# Reading a minibinder interface on a death-on-curing protein

The target is a bacterial death-on-curing family protein, and the starting design is a 91-residue minibinder.

Target sequence: MFDEEATDIVYLSLDDVLDLHTLVIERYGGLLGIKSQDRLQMVLQAPRQILFETELYPDLCSKAAVFTFLLVKHHPFNSANEATAFACLLRFLAINGACLRPEVGPDEIAWVFRALSHGDMDREELERWLRENVGILP

Starting design: EKERLEKAADKIKEELEEKLKKRRKERGSDSKDSEEENFLRRQVNDYYDVVEEFIERFESGGGGGDDWDDDDEEDALYFLAALIFLLLLLE

A model of the two together, with the target as the first chain:
């Protein structure tokens, strides 16, 4: 079982997310920029949401799931939202000492993100998948 | 387009391999560094191989010439973005 430091989570800043989006567009192409600043801020703030003095998403995997799900769902950028979401997921895990386990192959990852994009996987299902597939960064 | 994807993936992979070589040279030999390097090389190869498979699918035309699925292009872009993340990790 992966032991997460839920109380000391390091979060992606706006600049962290924009840097990844910019690099994706610069290296591949597409339309650079933010489509909705309100949606982007909502996505960035969701992992920190508190209800009744308790974090709604208390650990690394639940925070990673909500951030990724909302970015894919709400398309805050003009293009490459899903690709940016995956890169951001990997970065978020890495800055917290975690990664996707090497046993998780590319085909499974592609299937997950396709399911998110098509509405076939919800946030709780993504969270469960992450709990099964996140490990310690070497 | 297909050519853009191939060029981007090849260039990024080349940059990643140079960064890994430089990192090995600076850090020295066997320890946790070897385990980390093996993990990173596996990730680079896995993500690059996925992009190559989509490029080959285009060139081979196995589905009847014009059968490029929008989902197939999206999948390739995910793994290109993963390669870009690895560039940042190796800074």

Every structure here is predicted, and every verdict on binding is computed from those structures, not measured.

Three binder helices meet the target. Helix 1 lies against target R27 and Y28. Helix 2 follows the target's loop around P102 to P106, also reaching P138. Helix 3 begins with acidic residues, some near target R114, then lays nonpolar side chains across target L23, A83, F86 and L90.

Each candidate is made from the current lead, initially the starting design, and compared with it.

## The edges of the interface

Problem: Binder E35 grazes target P138, and binder D72 forms a salt bridge with target R114. What follows from E to D at position 35 together with D to F at position 72?

Solution: The pair is expected to reduce affinity and is dropped. No reliable bound structure emerges, so neither substitution can be singled out.

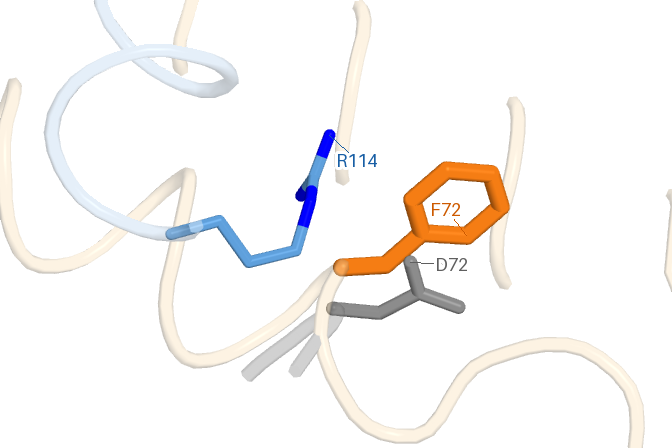
D to F at position 72 beside target R114, with the old side chain gray, the new one orange and target residues blue. The close-ups each come from a single predicted structure, whose polar contacts are dashed; the text counts only contacts that most of the models share.

Problem: Binder D30, in a loop, has no lasting target contact, while binder D46 rests on target P106. How does D to N at position 30 fare alongside D to Q at position 46?

Solution: Predicted affinity increases, and this candidate becomes the current lead. N30 stays clear of the target, whereas Q46 adds a hydrogen bond to the backbone of target V104. A longer amide plausibly suits this loop, though neither substitution is tested alone.

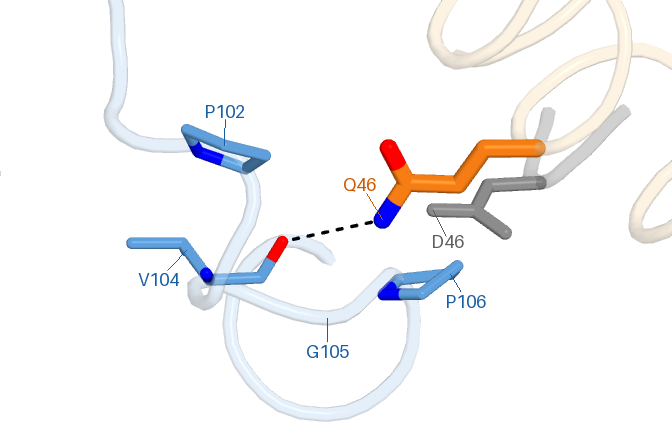
D to Q at position 46, with target P102, V104, G105 and P106.

## Ring contacts and their surroundings

Problem: Binder F39 nestles against target C99, L137 and P138. What does F to K at position 39 do?

Solution: The candidate is predicted to bind far more weakly and is discarded. K39 makes no persistent contact, probably because a flexible, charged chain matches this nonpolar patch poorly.

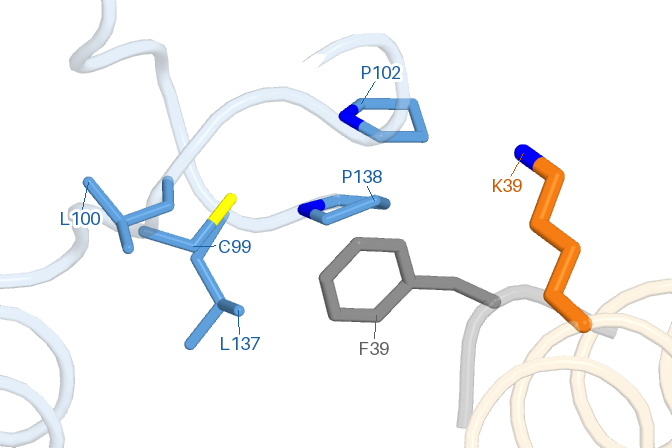
F to K at position 39, with target C99, L100, P102, L137 and P138.

Problem: Binder Y78 touches target E82, A83 and F113. What is the effect of Y to F at position 78?

Solution: The calculation strongly disfavors it, so Y78 stays. Only a hydroxyl is removed, yet the complex can no longer be modelled with confidence. The contacts do not explain why.

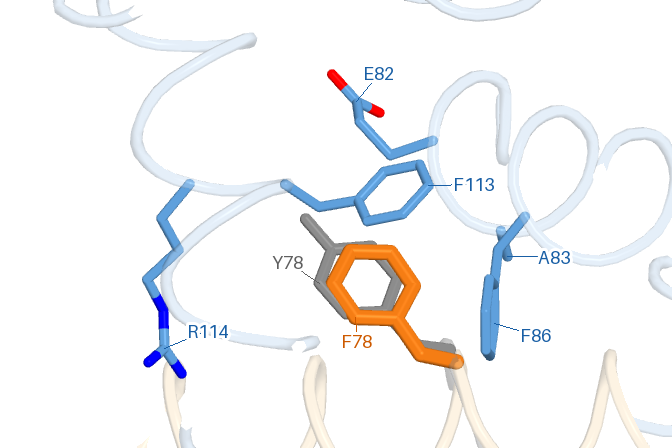
Y to F at position 78, with target E82, A83, F86, F113 and R114.

Problem: Binder L5 leans on target Y28, and binder F39 on target C99, L137 and P138. What happens with L to I at position 5 plus F to Y at position 39?

Solution: Predicted affinity decreases sharply, and neither is kept. Without a dependable model of the complex, the loss cannot be traced to either position.

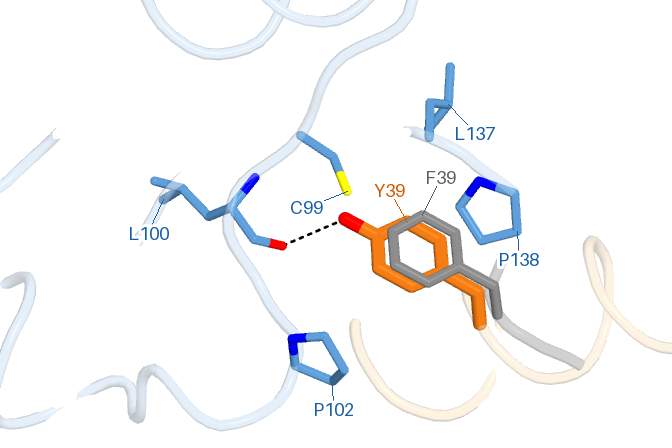
F to Y at position 39, with target C99, L100, P102, L137 and P138.

## Along helix 3

Problem: Binder L87 only brushes target R27. How does L to M at position 87 turn out?

Solution: It is expected to reduce affinity greatly and is set aside. The binder finds no convincing placement, a result that so faint a contact cannot account for.

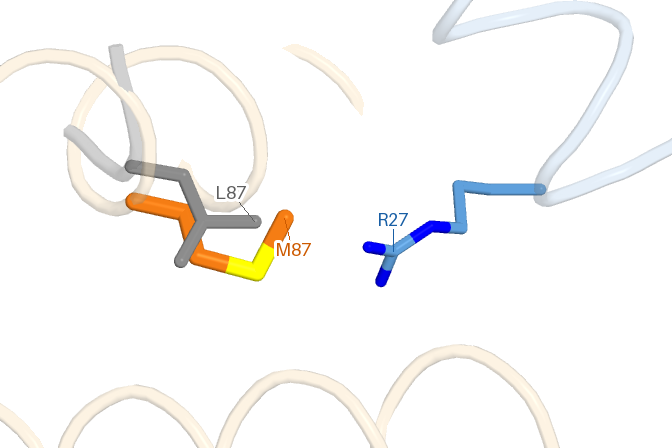
L to M at position 87, with target R27.

Problem: Binder Y78 still sits against target E82, A83 and F113. What about Y to V at position 78?

Solution: This candidate is predicted to bind more tightly and becomes the current lead. V78 contacts target E82 and F86. Elsewhere, binder F39 gains contact with target P102, binder E74 with target E82, and binder D72 pairs with target R114. A compact side chain may let the helix settle better, although size cannot explain why tyrosine outperforms phenylalanine.

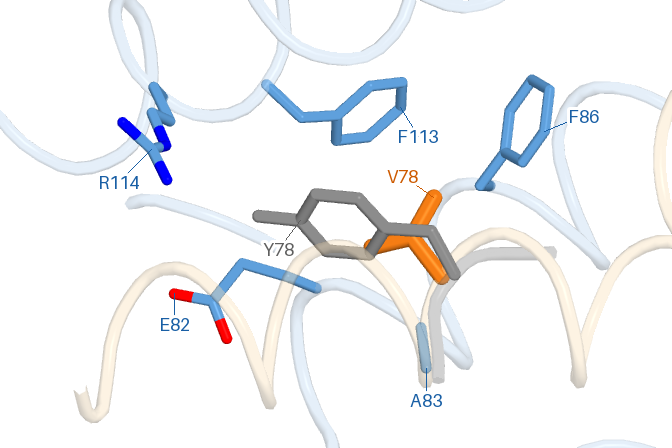
Y to V at position 78, with target E82, A83, F86, F113 and R114.

## Charged side chains around the rim

Problem: Binder R42 lies on target P102. Does R to N at position 42 matter?

Solution: Predicted affinity is essentially unchanged, and the current lead stands. Both N42 and binder F39 lose touch with target P102, suggesting that these contacts contribute little.

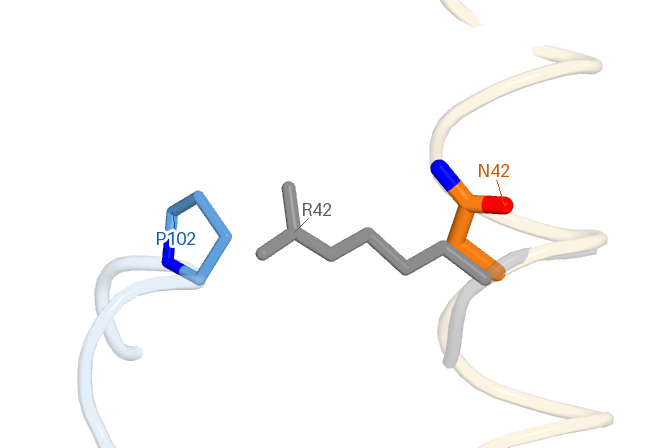
R to N at position 42, with target P102.

Problem: Binder D72 pairs with target R114. What comes of D to W at position 72?

Solution: The calculation is indifferent, and D72 is retained. W72 has no regular target contact, and binder D75 stops packing against target R114. The salt bridge from position 72 appears dispensable, perhaps because other acidic residues lie nearby.

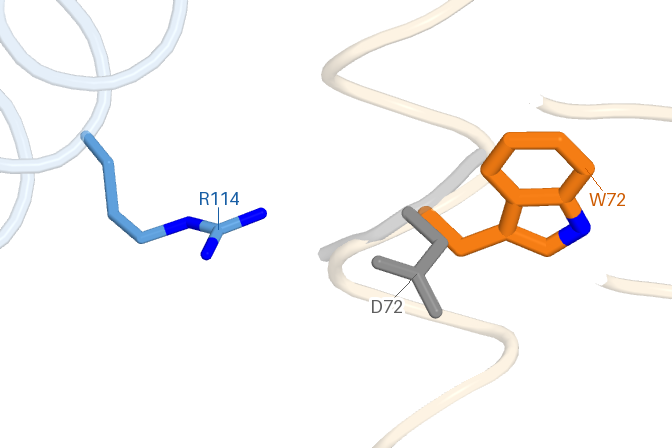
D to W at position 72, with target R114.

Problem: Binder R4 lies along target Y28 and hydrogen-bonds to its backbone. How does R to Y at position 4 compare?

Solution: It is disfavored by the calculation and dropped. Y4 hardly reaches target Y28, and binder D75 loses its packing on target R114. Arginine's long, flexible hydrogen-bond donor probably reaches the backbone where a rigid ring cannot.

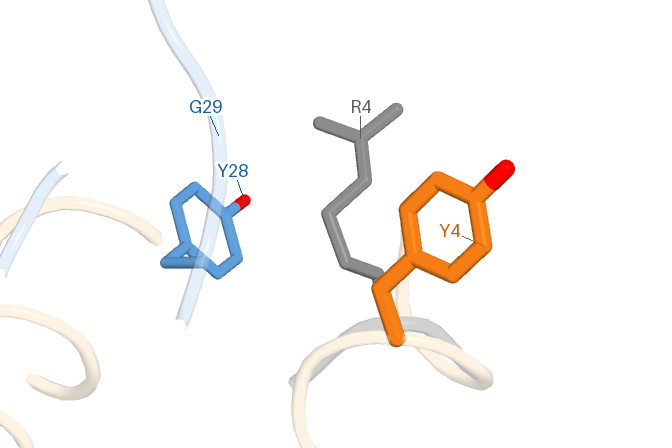
R to Y at position 4, with target Y28 and G29.

## The nonpolar center

Problem: Binder V78 touches target E82 and F86, while binder F85 covers target L90, R91 and A94. What results from V to W at position 78 with F to E at position 85?

Solution: Much weaker binding is predicted, so both are discarded. W78 extends to target A110, F113 and R114, and E85 forms a salt bridge with target R91, but binder D72 loses its bridge to target R114. Crowding at position 78, a charge on nonpolar surface at position 85, or both could be responsible.

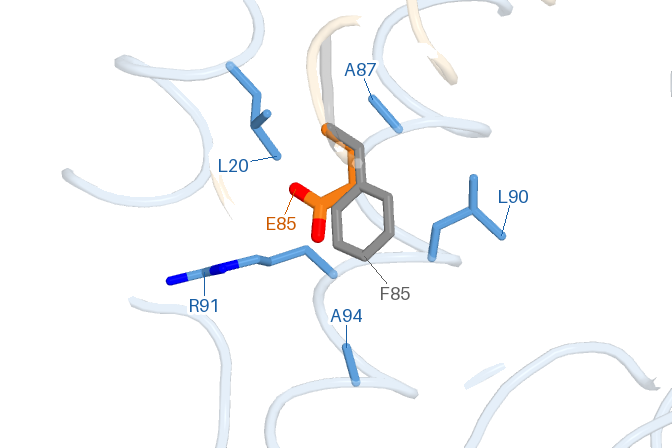
F to E at position 85, with target L20, A87, L90, R91 and A94.

Problem: Binder V50 rests on target P106. What does V to A at position 50 bring?

Solution: It is expected to enhance affinity, giving a new current lead. A50 keeps the proline contact, while binder Y47 now reaches target F86 and L90, and binder F54 reaches target A110. Trimming the side chain likely lets helix 2 approach closely enough to engage these rings.

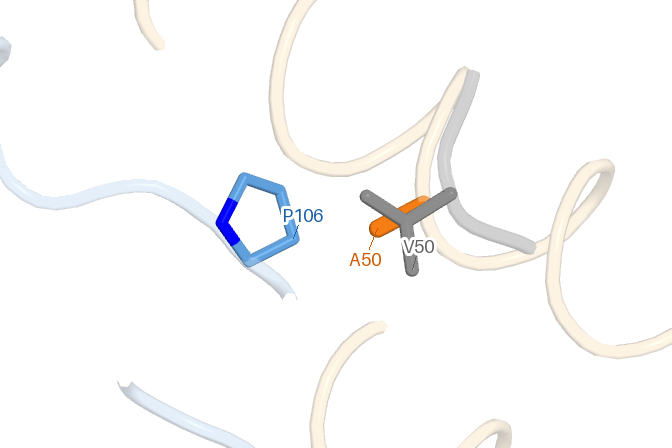
V to A at position 50, with target P106.

## The target's loops and R114

Problem: Binder F39 contacts target C99, P102, L137 and P138. Binder D71 touches target R114, with a backbone hydrogen bond, and also hydrogen-bonds to target H118. How do F to Y at position 39 and D to E at position 71 fare together?

Solution: Predicted affinity holds about level, and neither is adopted. Y39 hydrogen-bonds to the backbone of target L100, and E71 forms a salt bridge with target R114, but binder Q46 loses its bond to target V104. Gains and losses may cancel. Tyrosine seems tolerable here, which casts suspicion on I5 in the earlier pairing, though the background differs.

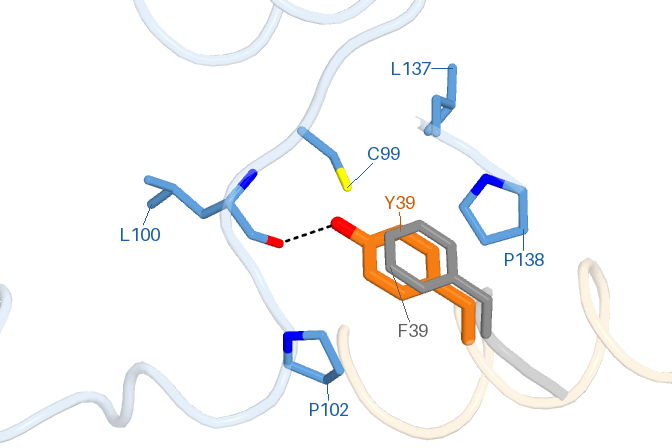
F to Y at position 39, with target C99, L100, P102, L137 and P138.

Problem: Binder F39 occupies that same patch, and binder Q46 hydrogen-bonds to the backbone of target P102 and V104. What follows from F to L at position 39 with Q to E at position 46?

Solution: The pair is strongly disfavored by the calculation and left behind. L39 merely grazes target P102, E46 loses the backbone bonds, and binder Y47 leaves target F86 and L90. Leucine may be too small, and glutamate cannot donate hydrogen bonds as glutamine does. Either could explain the decline.

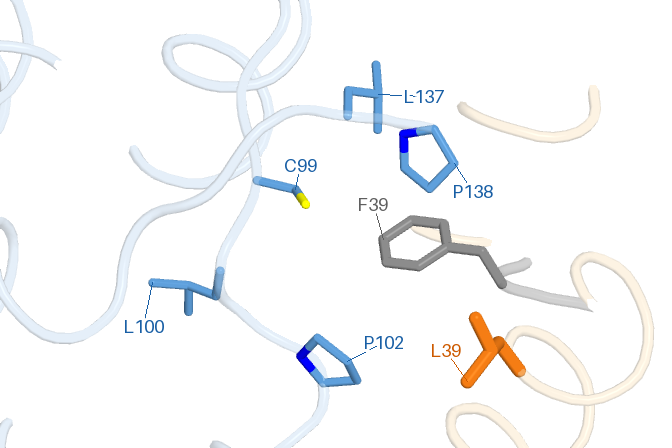
F to L at position 39, with target C99, L100, P102, L137 and P138.

Problem: Binder K11 has no consistent target contact, and binder D71 engages target R114 and H118. What about K to E at position 11 with D to E at position 71?

Solution: The candidate is predicted to bind about as tightly, so the current lead remains. E11 stays away from the target, while E71 keeps the hydrogen bonds and adds a salt bridge to target R114. This probably exposed ion pair seems to add little.

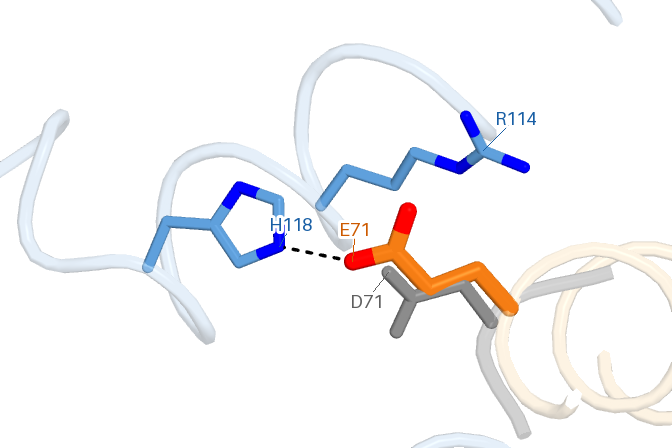
D to E at position 71, with target R114 and H118.

## Around target R27

Problem: Binder R42 touches target P102, and binder I84 fits against target L23, V24 and R27. What happens with R to Q at position 42 and I to Q at position 84?

Solution: Predicted affinity falls steeply, and both are dropped. Q42 scarcely meets target P102, while Q84 hydrogen-bonds to target R27 but leaves V24. Since position 42 tolerates asparagine, lost nonpolar packing at position 84 is the likelier cause, though it is not isolated.

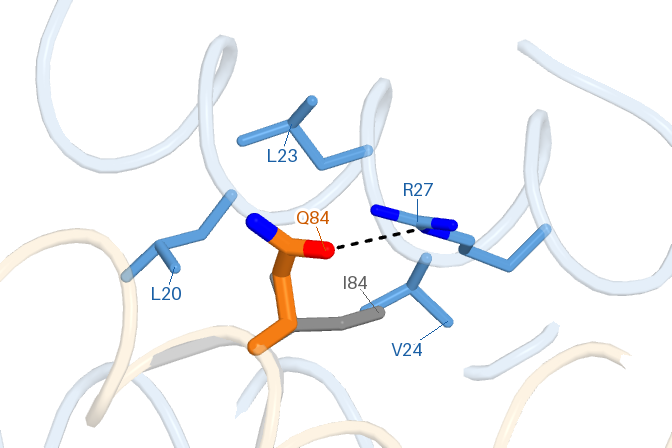
I to Q at position 84, with target L20, L23, V24 and R27.

Problem: Binder I12 lies against target R27. How does I to E at position 12 fare?

Solution: It is expected to reduce affinity substantially, so I12 stays. E12 gains a salt bridge with target R27 and a hydrogen bond to target Y28. However, binder R4, Y47 and F54 lose their packing on target Y28, L90 and A110, respectively. Accommodating the charge may shift the whole binder.

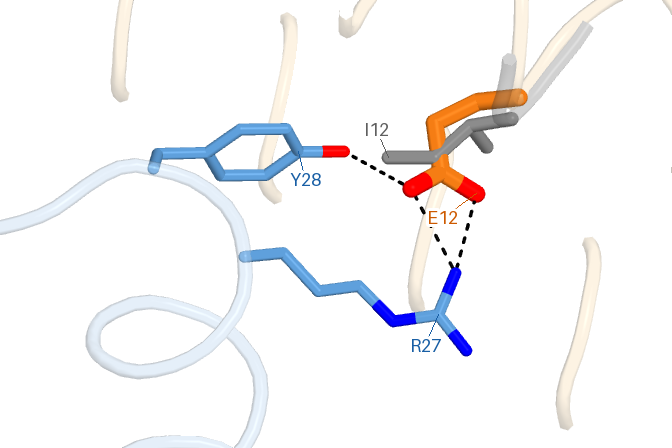
I to E at position 12, with target R27 and Y28.

## The flanks of helices 2 and 3

Problem: Binder E36 just skims target P138. What does E to L at position 36 do?

Solution: The calculation shows no real preference, and E36 remains. L36 settles against target L137 and P138, but this patch may be too peripheral for extra packing to help.

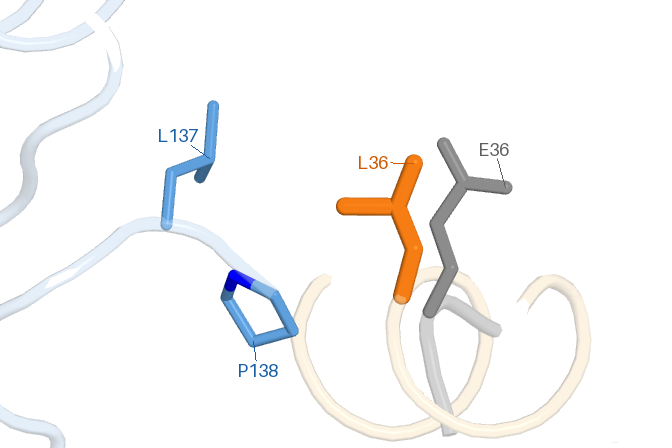
E to L at position 36, with target L137 and P138.

Problem: Binder D75 lies against target R114 and forms a salt bridge with it. What is the effect of D to I at position 75?

Solution: Predicted affinity barely moves, and the substitution is not kept. I75 contacts target A110 and R114, while binder E74 loses backbone bonds to target E82 and A83, and binder F79 leaves target F86. New packing may simply offset the losses.

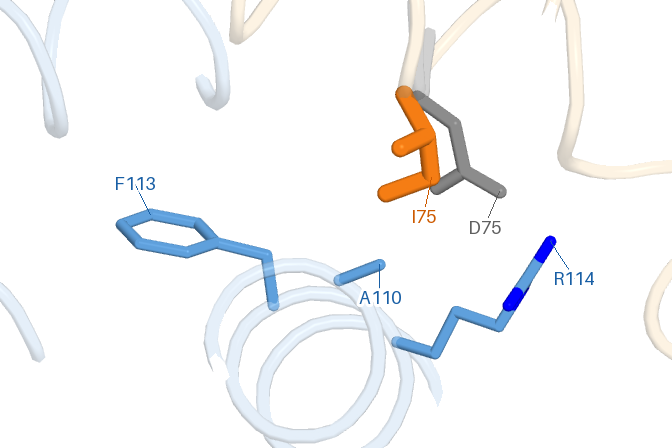
D to I at position 75, with target A110, F113 and R114.

## What the target asks of a binder

The best design carries D to N at position 30, D to Q at position 46, V to A at position 50 and Y to V at position 78. It has a confidently modelled interface and is predicted to bind far more tightly than the starting design.

Final design: EKERLEKAADKIKEELEEKLKKRRKERGSNSKDSEEENFLRRQVNQYYDAVEEFIERFESGGGGGDDWDDDDEEDALVFLAALIFLLLLLE

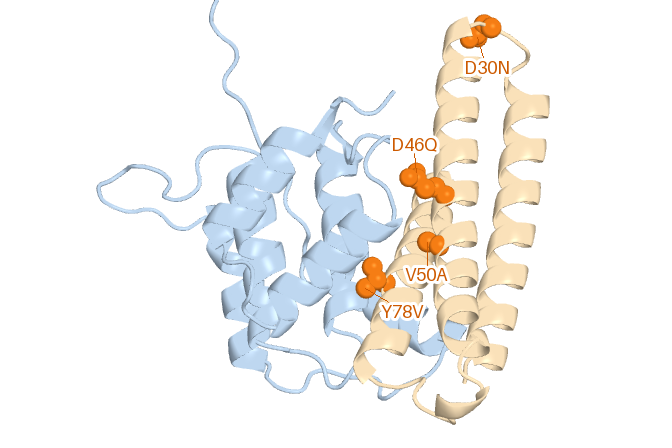
The final complex, with the target pale blue, the binder pale orange and side chains that differ from the start as orange spheres.

The predictions favor a close-fitting nonpolar center. Binder L77, F79, I84, F85 and L88 cover the target surface around L23, V24, F86 and L90. Small residues suit binder positions 50 and 78, with alanine at 50 apparently bringing binder Y47 and F54 into play.

Around that center, they favor an aromatic ring at binder position 39, glutamine at 46 for the target's loop backbone, arginine at 4 for target Y28, and isoleucine at 12 against target R27. Binder positions 36, 42, 71, 72 and 75 look more forgiving.

The calculations argue against trading nonpolar packing for polar contacts at binder positions 12, 84 and 85, although the last two change only in pairs. They also disfavor lysine at 39, phenylalanine at 78 and methionine at 87. Overall, a snug fit appears to matter more here than additional salt bridges.